The target is a beta-lactamase-inhibitor-like PepSY-like domain-containing protein from Sphingobacteriaceae.

Target sequence: MKKIRQIGLLVITGLLASYHPEAVGRCQTDQDVIGKKVLKNVIRVTALPGVSEHALKRLIKDFGKKHPDIDMPTWLVVSDGIVVKFSDNEVSYLVSYTIDGSWKHTIEHYQPNYIPPKVSLILNAKYVDYKILRSKKITSCDKAGESYIVQLQKDKRFKEVLVEGRRFTEISNMEAF

Starting minibinder sequence: LPKPIEEMTDEEILRYVDSMMPLSDLRPGDRVVQPLEDHFIIVARERTASGRLHYRLRVEKKD

Backbone model:
């Protein structure tokens, strides 16, 4: 029997959703070059099938600057980019690059569904009696600062809230039967 | 790796990769590439002509 698997779905595996380019703007800047410092490269990969040598070298320099202690991540090569996956201190990371090796965004899934206390305090004040189910932190090349997408539940009501600084945008509202 | 890659069956290799990256999360056309010391493990999710999804495993030696 072939290993044919039905797609389950999906818990927020972030991975599938996060590398669809329509949800995240494309950004290719050389501003990382200005702050770039040659760090010890602990990543052991020197070639990656489907990725040009130039793109890989560019990616590894950026990744080593951002995550200097990660040496053996998992790589996902897709049609429009490269995703590097790893866990660090119980946080699951998805770091996305263009196919040319430029950083696009980083998604952090807090396990077990933990968010920074100051974000949770603001959410609890605004969404009384909602429980935080899941959260992810997003950092992008085209935005200063960080964003959060937080899933909230109160009884059968579900909300997804985008948190940008002090701005809260409800992305979805659902009620289960 | 639980043992040398040359001693692993395809099923054992797929389970190893699945433990690090759930293969069910791949879209058709996606590839997981897991670098080892001397090899790459490459798992692609593909759609057959009949419309079914299946996985293609390849183990490639590094340069």
């Amino acid at each position: 029997m072939k290993k044919i698997r039905q797609i389950g779905l999906l818990v927020i595996t972030g991975l599938l959703a996060s590398y669809h380019p329509e949800a995240v703007g494309r950004c290719q800047t050389d501003q990382d070059v200005i702050g770039k410092k040659v760090l010890k490269n602990v990543i052991r990969v020197t070639a990656l099938p489907g990725v040009s040598e130039h793109a890989l070298k560019r990616l590894i320099k950026d990744f080593g600057k951002k995550h200097p202690d990660i040496d053996m991540p998992t790589w996902l090569v897709v049609s429009d980019g490269i995703v590097v996956k790893f866990s660090d201190n119980e946080v699951s990371y998805l770091v996305s690059y263009t196919i040319d090796g430029s950083w696009k965004h980083t998604i952090e899934h807090y396990q077990p569904n933990y968010i920074p206390p100051k974000v949770s305090l603001i959410l609890n004040a605004k969404y009384v009696d909602y429980k935080i189910l899941r959260s992810k932190k997003i950092t992008s090349c085209d935005k200063a600062g960080e964003s959060y997408i937080v899933q909230l539940q109160k009884d059968k009501r579900f909300k997804e809230v985008l948190v940008e600084g002090r701005r809260f945008t409800e992305i979805s509202n659902m009620e289960a039967f | 790796l639980p043992k040398p890659i040359e001693e692993m069956t395809d099923e054992e290799i797929l389970r190893y990769v699945d433990s690090m990256m759930p293969l069910s999360d791949l879209r058709p056309g996606d590839r997981v590439v897991q670098p080892l010391e001397d090899h790459f493990i490459i798992v692609a999710r593909e759609r057959t002509a009949s419309g079914r999804l299946h996985y293609r495993l390849r183990v490639e030696k590094k340069d």

All structures and outcomes here were computed rather than measured, and real binding may differ.

## Design 1: Ile42→Val

Ile42, in the binder's second strand, grazed the target's Pro49. Ile42→Val was evaluated for its effect on binding, and the prediction was neutral. The shorter valine made no lasting contact with the target, suggesting that the original touch had contributed little. The starting design remained the parent.

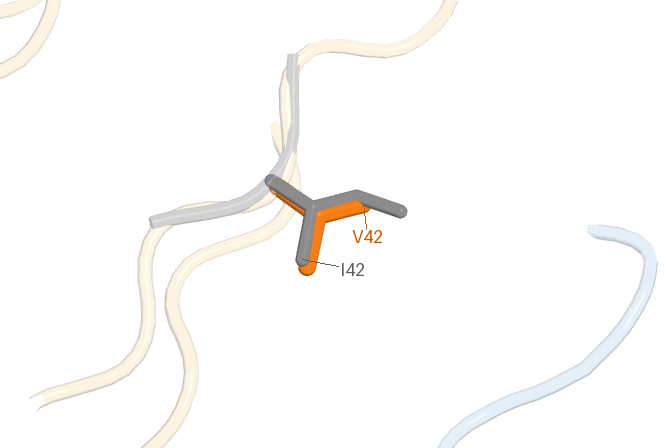
Ile42→Val, with the old side chain in gray and the new one in orange; target residues, blue in these close-ups, are too distant to appear here. Dashes in these pictures mark polar contacts in a single prediction; the text goes by what most predictions agree on, which may be fewer bonds.

## Design 2: Arg27→Gly + Gln34→Asp

The binder's Arg27 sat in a loop without a regular target partner, while Gln34, in its first strand, hydrogen-bonded to the target's Thr74. The variant's interaction was predicted to lose strength against the parent, and it was dropped. It could not be placed reliably on the target. Aspartate may have been too short to keep the hydrogen bond, or glycine may have loosened the loop.

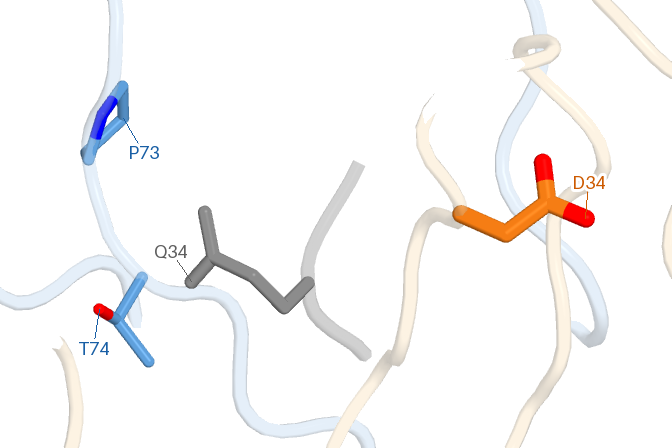
Gln34→Asp, overlaid on the parent's pose near the target's Pro73 and Thr74.

## Design 3: Pro35→Leu + Arg52→Phe

Pro35, in the binder's first strand, rested against the target's Val45 and Trp75. Arg52, in the third strand, had no consistent target contact. The variant's predicted binding underperformed the parent's, and neither change was kept. Its position on the target was uncertain. Leucine may have fitted the nonpolar patch less neatly than proline's compact ring, although Phe52 could also have been responsible.

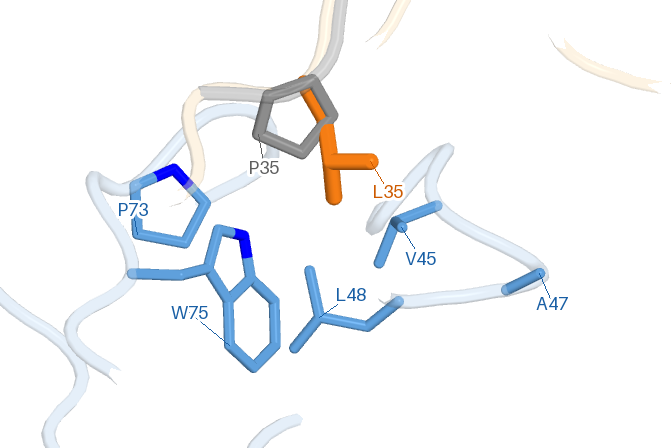
Pro35→Leu, overlaid on the parent's pose among the target's Val45, Leu48 and Trp75.

## Design 4: Val32→Asp + Phe40→Ile

Val32, in the binder's first strand, brushed the target's Thr74, Trp75 and Leu76. Phe40, in the second, lay against the target's Ala47, Leu48 and Pro49. Val32→Asp + Phe40→Ile weakened predicted binding, so the parent stayed. No dependable pose emerged. Aspartate is a poor strand former and is costly to shield from water, which offers one explanation, but the changes were not tested separately.

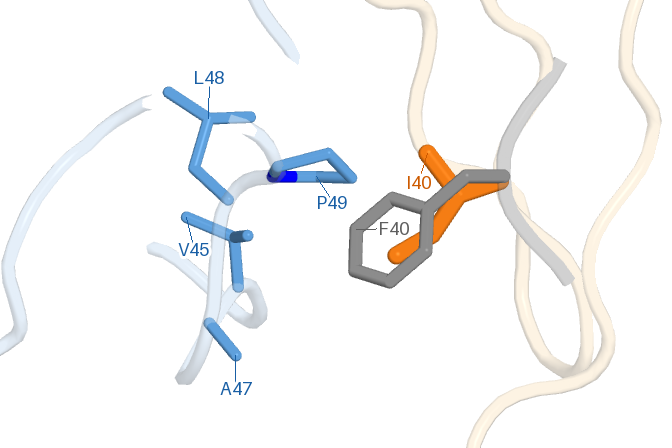
Phe40→Ile, overlaid on the parent's pose beside the target's Val45, Ala47, Leu48 and Pro49.

## Design 5: Pro35→Asp

This design changed only the binder's Pro35, the ring resting against the target's Val45 and Trp75. After Pro35→Asp, the modelled interface was plausibly about as stable as before. However, the variant had no trustworthy pose, so the tie was weak evidence that this nonpolar patch could accept a charge. Proline was retained.

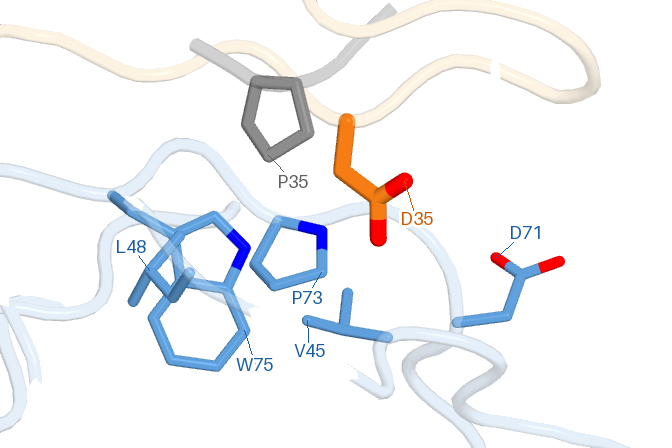
Pro35→Asp near the target's Val45, Asp71, Pro73 and Trp75.

## Design 6: Glu37→Pro

Glu37 lay in the loop after the binder's first strand and made no persistent contact with the target. With Glu37→Pro, predicted binding improved greatly. The binder shifted on the target, Pro37 settled against the target's Met72, and the binder's Gln34 now pressed against Thr74 as well as hydrogen-bonding to it. Proline probably helped by stiffening the loop and offering a nonpolar surface to the methionine. This design became the parent.

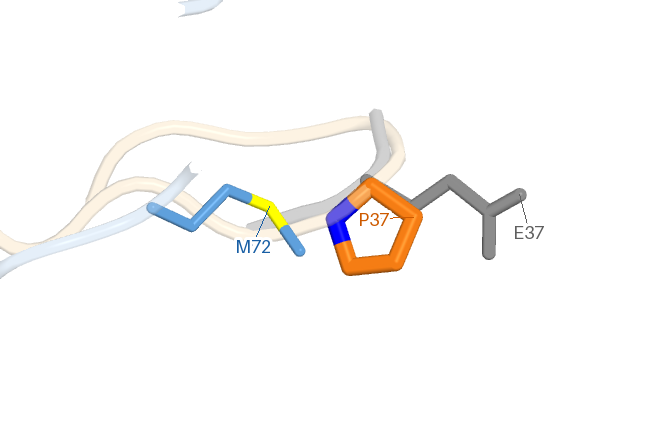
Glu37→Pro beside the target's Met72, with the old binder overlaid on the new pose.

## Design 7: Asp25→Lys + Pro35→Arg

The binder's Asp25 was a loop residue with no regular target partner. In the new parent, Pro35 nestled among the target's Val45, Met72 and Trp75. The pair of changes was assessed for its effect on binding, and the prediction was strongly unfavorable. The variant could not be positioned with confidence and was discarded. A long, charged arginine seemed ill suited to that nonpolar site, though the charge reversal at position 25 may have contributed.

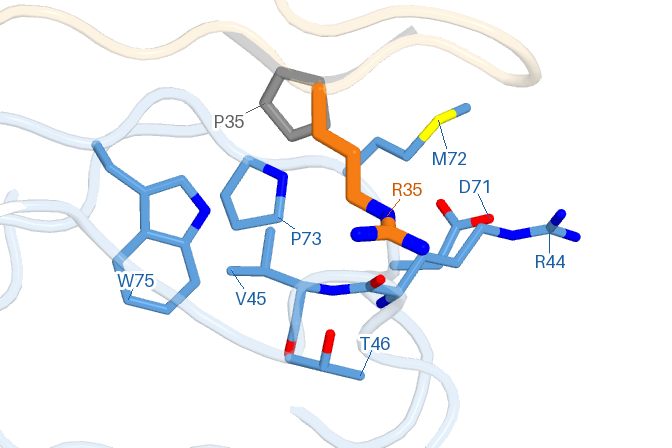
Pro35→Arg, overlaid on the parent's pose near the target's Arg44, Val45, Met72 and Trp75.

## Design 8: Gln34→Tyr

The binder's Gln34 both hydrogen-bonded to the target's Thr74 and lay against it. The interaction made by the Gln34→Tyr variant was predicted to lose much of the parent's strength. Tyrosine still touched Thr74, but the hydrogen bond disappeared and the binder shifted. Contact alone was apparently insufficient, and glutamine's reach and amide group may have mattered here, as with the earlier aspartate. Gln34 stayed.

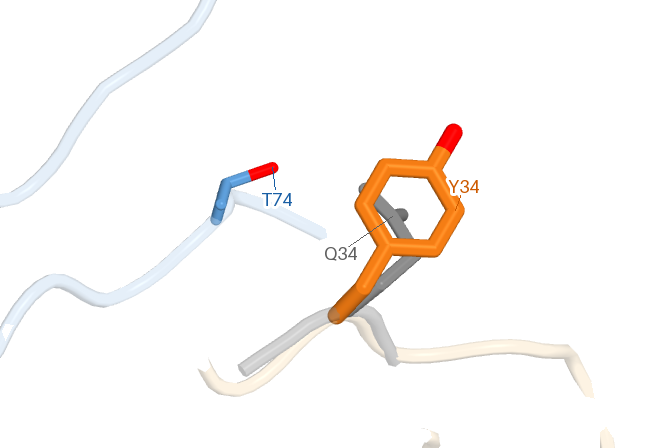
Gln34→Tyr beside the target's Thr74, with the old binder overlaid on the new pose.

## Design 9: Leu26→Gln

Leu26, in the loop before the binder's first strand, made only glancing contact with the target's Leu76. The Leu26→Gln variant's predicted binding fell far below the parent's, and it was set aside. No reliable pose was found. So faint a contact hardly explained the loss; perhaps leucine also anchored the loop to the binder's own core, a job a polar side chain would do poorly.

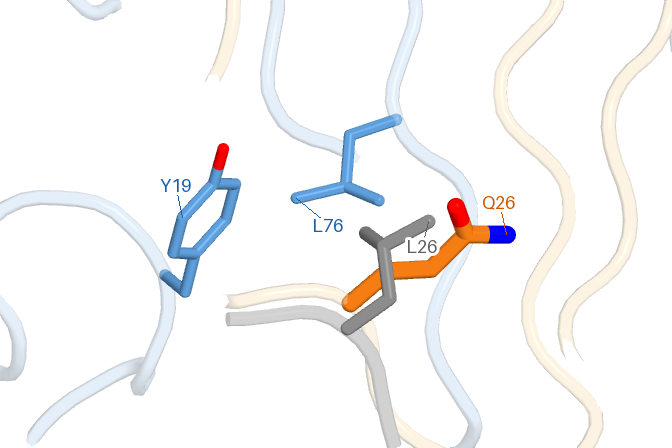
Leu26→Gln, overlaid on the parent's pose near the target's Tyr19 and Leu76.

## Design 10: Val32→Lys

The binder's Val32 skimmed the target strand at Thr74, Trp75 and Leu76. Val32→Lys sharply weakened predicted binding and was not kept. The variant's placement was uncertain. Charges of both signs had now fared poorly here, although aspartate had come with another change. Valine's branched, nonpolar side chain probably supported the binder's strand and suited its uncharged neighbors on the target.

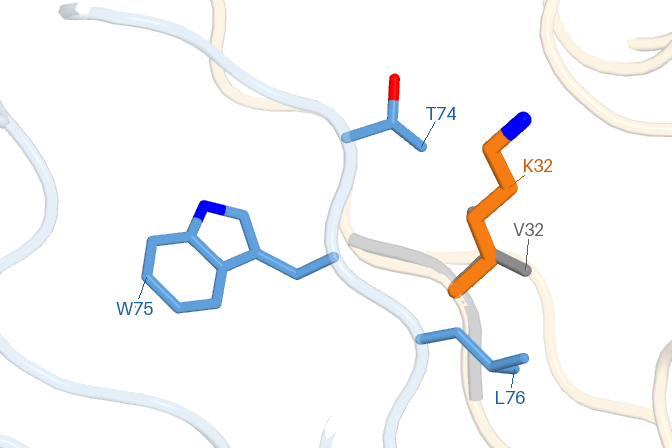
Val32→Lys, overlaid on the parent's pose alongside the target's Thr74, Trp75 and Leu76.

## Design 11: Gly29→Lys + Phe40→Ile

Gly29, in a binder loop, lightly touched the target's Val77, and Phe40 by now leaned on the target's Val45. After these changes, the modelled interface was plausibly more stable, by a clear margin, and the design became the parent.

Lys29 still only grazed Val77, and Ile40 made no lasting target contact. The binder shifted, however, bringing its Val33 against the target's Pro49. The gain may have come from this reseating, but neither change could be credited alone. Ile40 was evidently acceptable in this setting, which cast more suspicion on Asp32 in design 4.

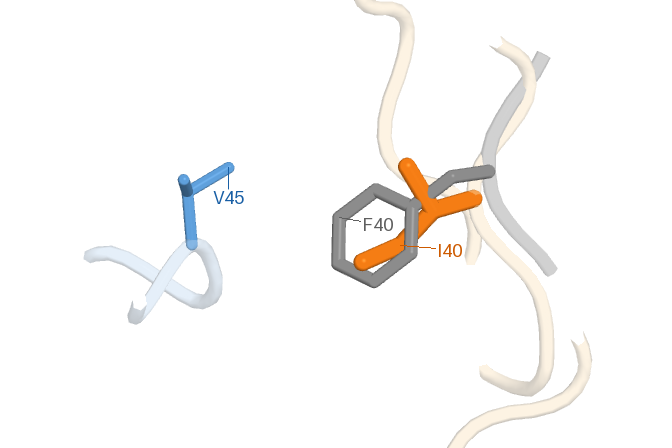
Phe40→Ile near the target's Val45.

## Design 12: Asp30→Tyr

Asp30, just before the binder's first strand, sat against the target's Val78. With Asp30→Tyr, predicted binding weakened severely, and aspartate was retained. The variant had no dependable pose. Although an aromatic ring might seem a natural partner for valine, it may have been too bulky here, or aspartate may have helped shape the loop leading into the strand.

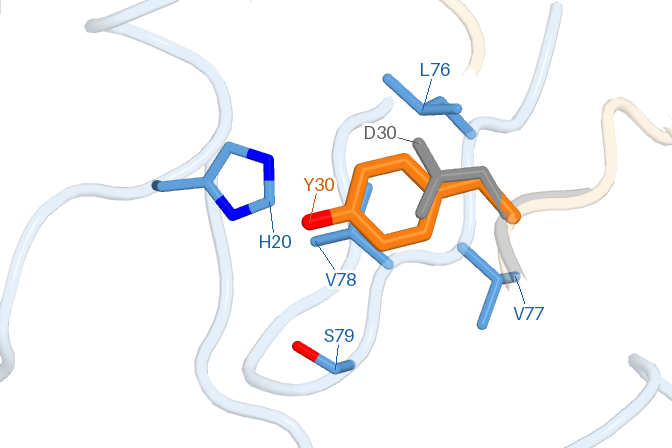
Asp30→Tyr, overlaid on the parent's pose near the target's Val77, Val78 and Ser79.

## Design 13: Asp25→Met + Val33→Ile

The binder's Asp25 had no consistent target contact. Val33, in the first strand, touched the target's Leu48 and Pro49 and formed a backbone hydrogen bond with Trp75. When the changes were evaluated for their effect on binding, the prediction was neutral.

Ile33 kept valine's interactions and also lay against Trp75, while Met25 brushed the target's Leu76. The binder's Lys62 gained a hydrogen bond to the backbone of the target's Arg44. Isoleucine probably fitted because it is branched and nonpolar like valine, but the added contacts brought no evident gain, and the parent was unchanged.

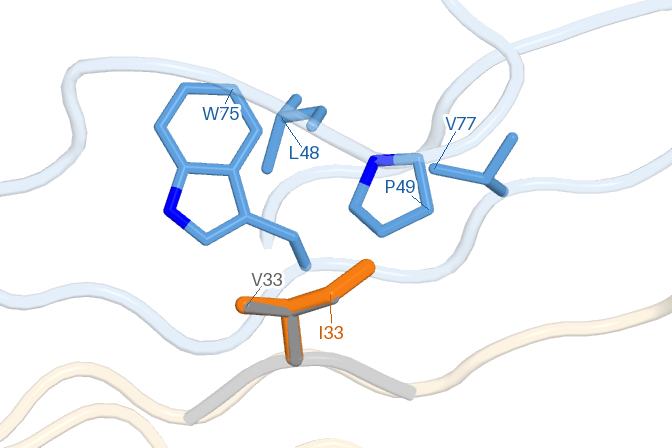
Val33→Ile among the target's Leu48, Pro49, Trp75 and Val77.

## Design 14: Lys62→Arg

Lys62, near the binder's C-terminus, held its positive charge close to that of the target's Arg44. The Lys62→Arg variant was predicted to keep roughly the parent's strength. Arg62 lay against Arg44 and hydrogen-bonded to its backbone, and the binder's Pro37 gained a backbone hydrogen bond to the same residue. The like charges remained close, however, and may have offset these additions. Lysine stayed.

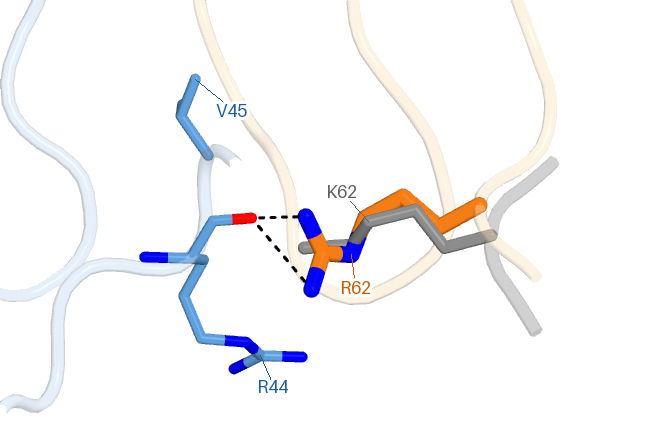
Lys62→Arg beside the target's Arg44 and Val45.

## Design 15: Pro35→Asp

The change from design 5 was repeated on the current parent, whose Pro35 contacted the target's Val45, Met72 and Trp75. The variant's predicted binding underperformed the parent's by a wide margin, and it was dropped.

Asp35 still touched Val45 and Met72 but lost Trp75, while the binder's Ile42 came to rest against the target's Pro49. Trading a ring for a charge in this nonpolar site was the likely cost. The earlier tie had involved an uncertain pose and a parent predicted to be much weaker, which may have had less to lose.

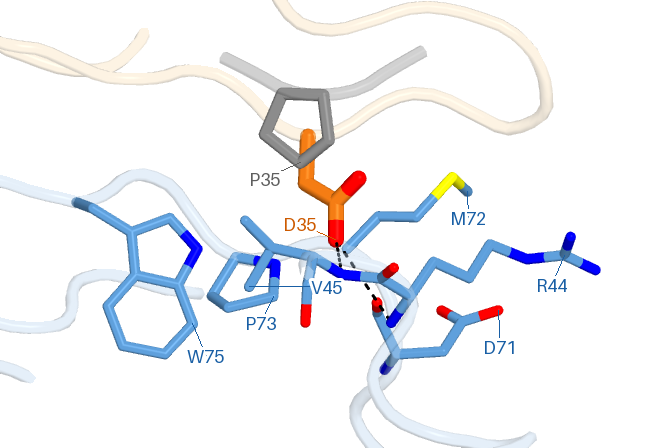
Pro35→Asp among the target's Val45, Asp71, Met72 and Trp75.

## Design 16: Met20→Trp + Pro37→Trp

Met20, in the binder's first helix, lay against the target's Thr74 and hydrogen-bonded through its backbone to the target's Lys85. The binder's Pro37 touched the target's Met72. Met20→Trp + Pro37→Trp greatly weakened predicted binding, so neither was carried forward. The variant could not be placed reliably. Either large ring might have crowded the interface, and replacing Pro37 also removed its restraint on the loop.

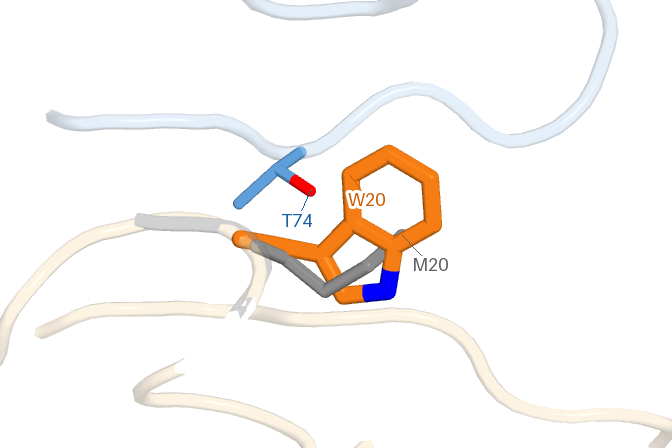
Met20→Trp, overlaid on the parent's pose beside the target's Thr74.

## Design 17: Met20→Gln + Arg31→Ile

The binder's Met20 contacted the target's Thr74 and Lys85. Arg31, in its first strand, touched the target's Pro49 and made a backbone hydrogen bond with Val77. After both changes, the modelled interface was plausibly as stable as before, and the parent stood.

Gln20 and Ile31 preserved those interactions, probably because the hydrogen bonds used the binder's backbone and both new side chains fitted the space. Elsewhere, the binder's Val33 lost contact with Pro49, and its Gln34 lost a hydrogen bond to the backbone of the target's Met72, at no evident net cost.

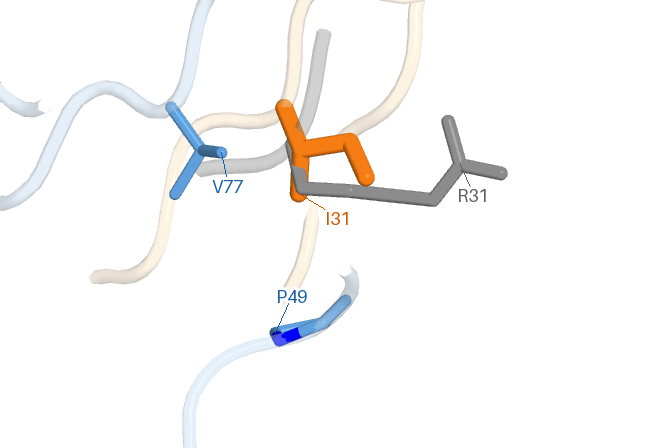
Arg31→Ile beside the target's Pro49 and Val77.

## Design 18: Arg27→Ile + Pro35→Leu

The binder's loop residue Arg27 had no regular target partner, while Pro35 sat among the target's Val45, Met72 and Trp75. With Arg27→Ile + Pro35→Leu, predicted binding weakened drastically, and the design was discarded. No trustworthy pose emerged. As in design 3, leucine came with another change, so blame remained uncertain, but both results suggested that nonpolar character could not substitute for proline's shape.

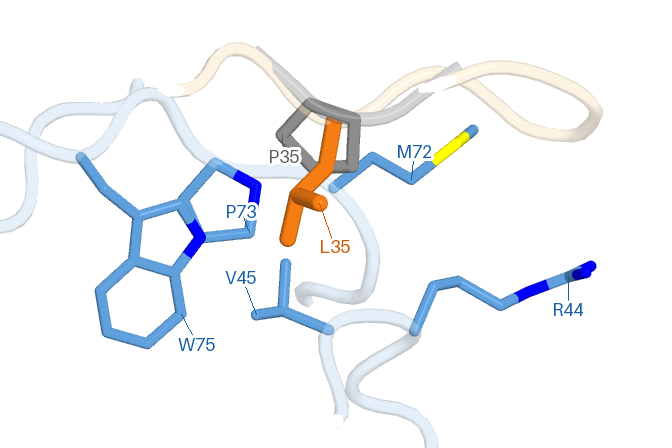
Pro35→Leu, overlaid on the parent's pose near the target's Val45, Met72 and Trp75.

## The resulting binder

The best overall was design 11, carrying Gly29→Lys + Glu37→Pro + Phe40→Ile. It was predicted to bind far better than the starting design, with a confidently modelled interface.

Final sequence: LPKPIEEMTDEEILRYVDSMMPLSDLRPKDRVVQPLPDHIIIVARERTASGRLHYRLRVEKKD

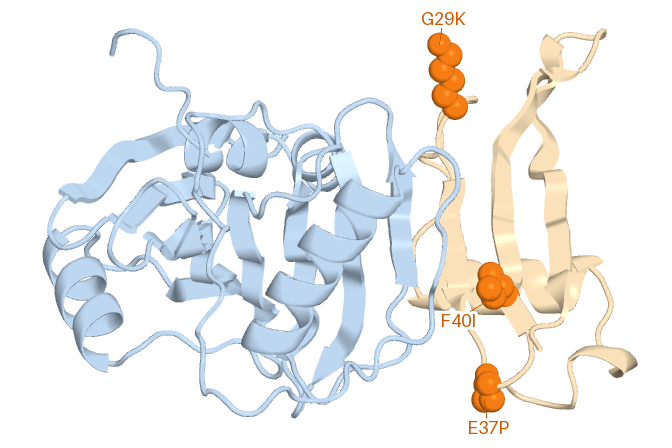
The final complex, with the target in pale blue, the binder in pale orange and the side chains that differ from the start as orange spheres.

The predictions favored a binder whose first strand paired with the target's, through backbone hydrogen bonds from Arg31 to the target's Val77 and from Val33 to its Trp75. Along that binder strand, they favored valine at 32, a branched nonpolar residue at 33 facing the target's Leu48 and Pro49, and glutamine at 34 to hydrogen-bond with the target's Thr74. Compact prolines suited position 35, against the target's Val45, Met72 and Trp75, and position 37, against Met72. Pro37 was the only change shown to give a predicted gain by itself, whereas Lys29 and Ile40 were supported only as a pair.

Around this strand, the favored binder kept Leu26, Asp30 against the target's Val78, and Met20 and Met21 near the target's Thr74 and Lys85. Met21 was never varied. There appeared to be room for glutamine at 20, isoleucine at 31 and arginine at 62, without predicted benefit.

The predictions argued against charges at binder positions 32 and 35, glutamine at 26 and tyrosine at 30 or 34. Less certainly, they disfavored leucine at 35 and tryptophan at 20 or 37. Extra contacts did not guarantee a predicted gain, and even lightly touching residues could matter, probably by holding the binding strand in shape.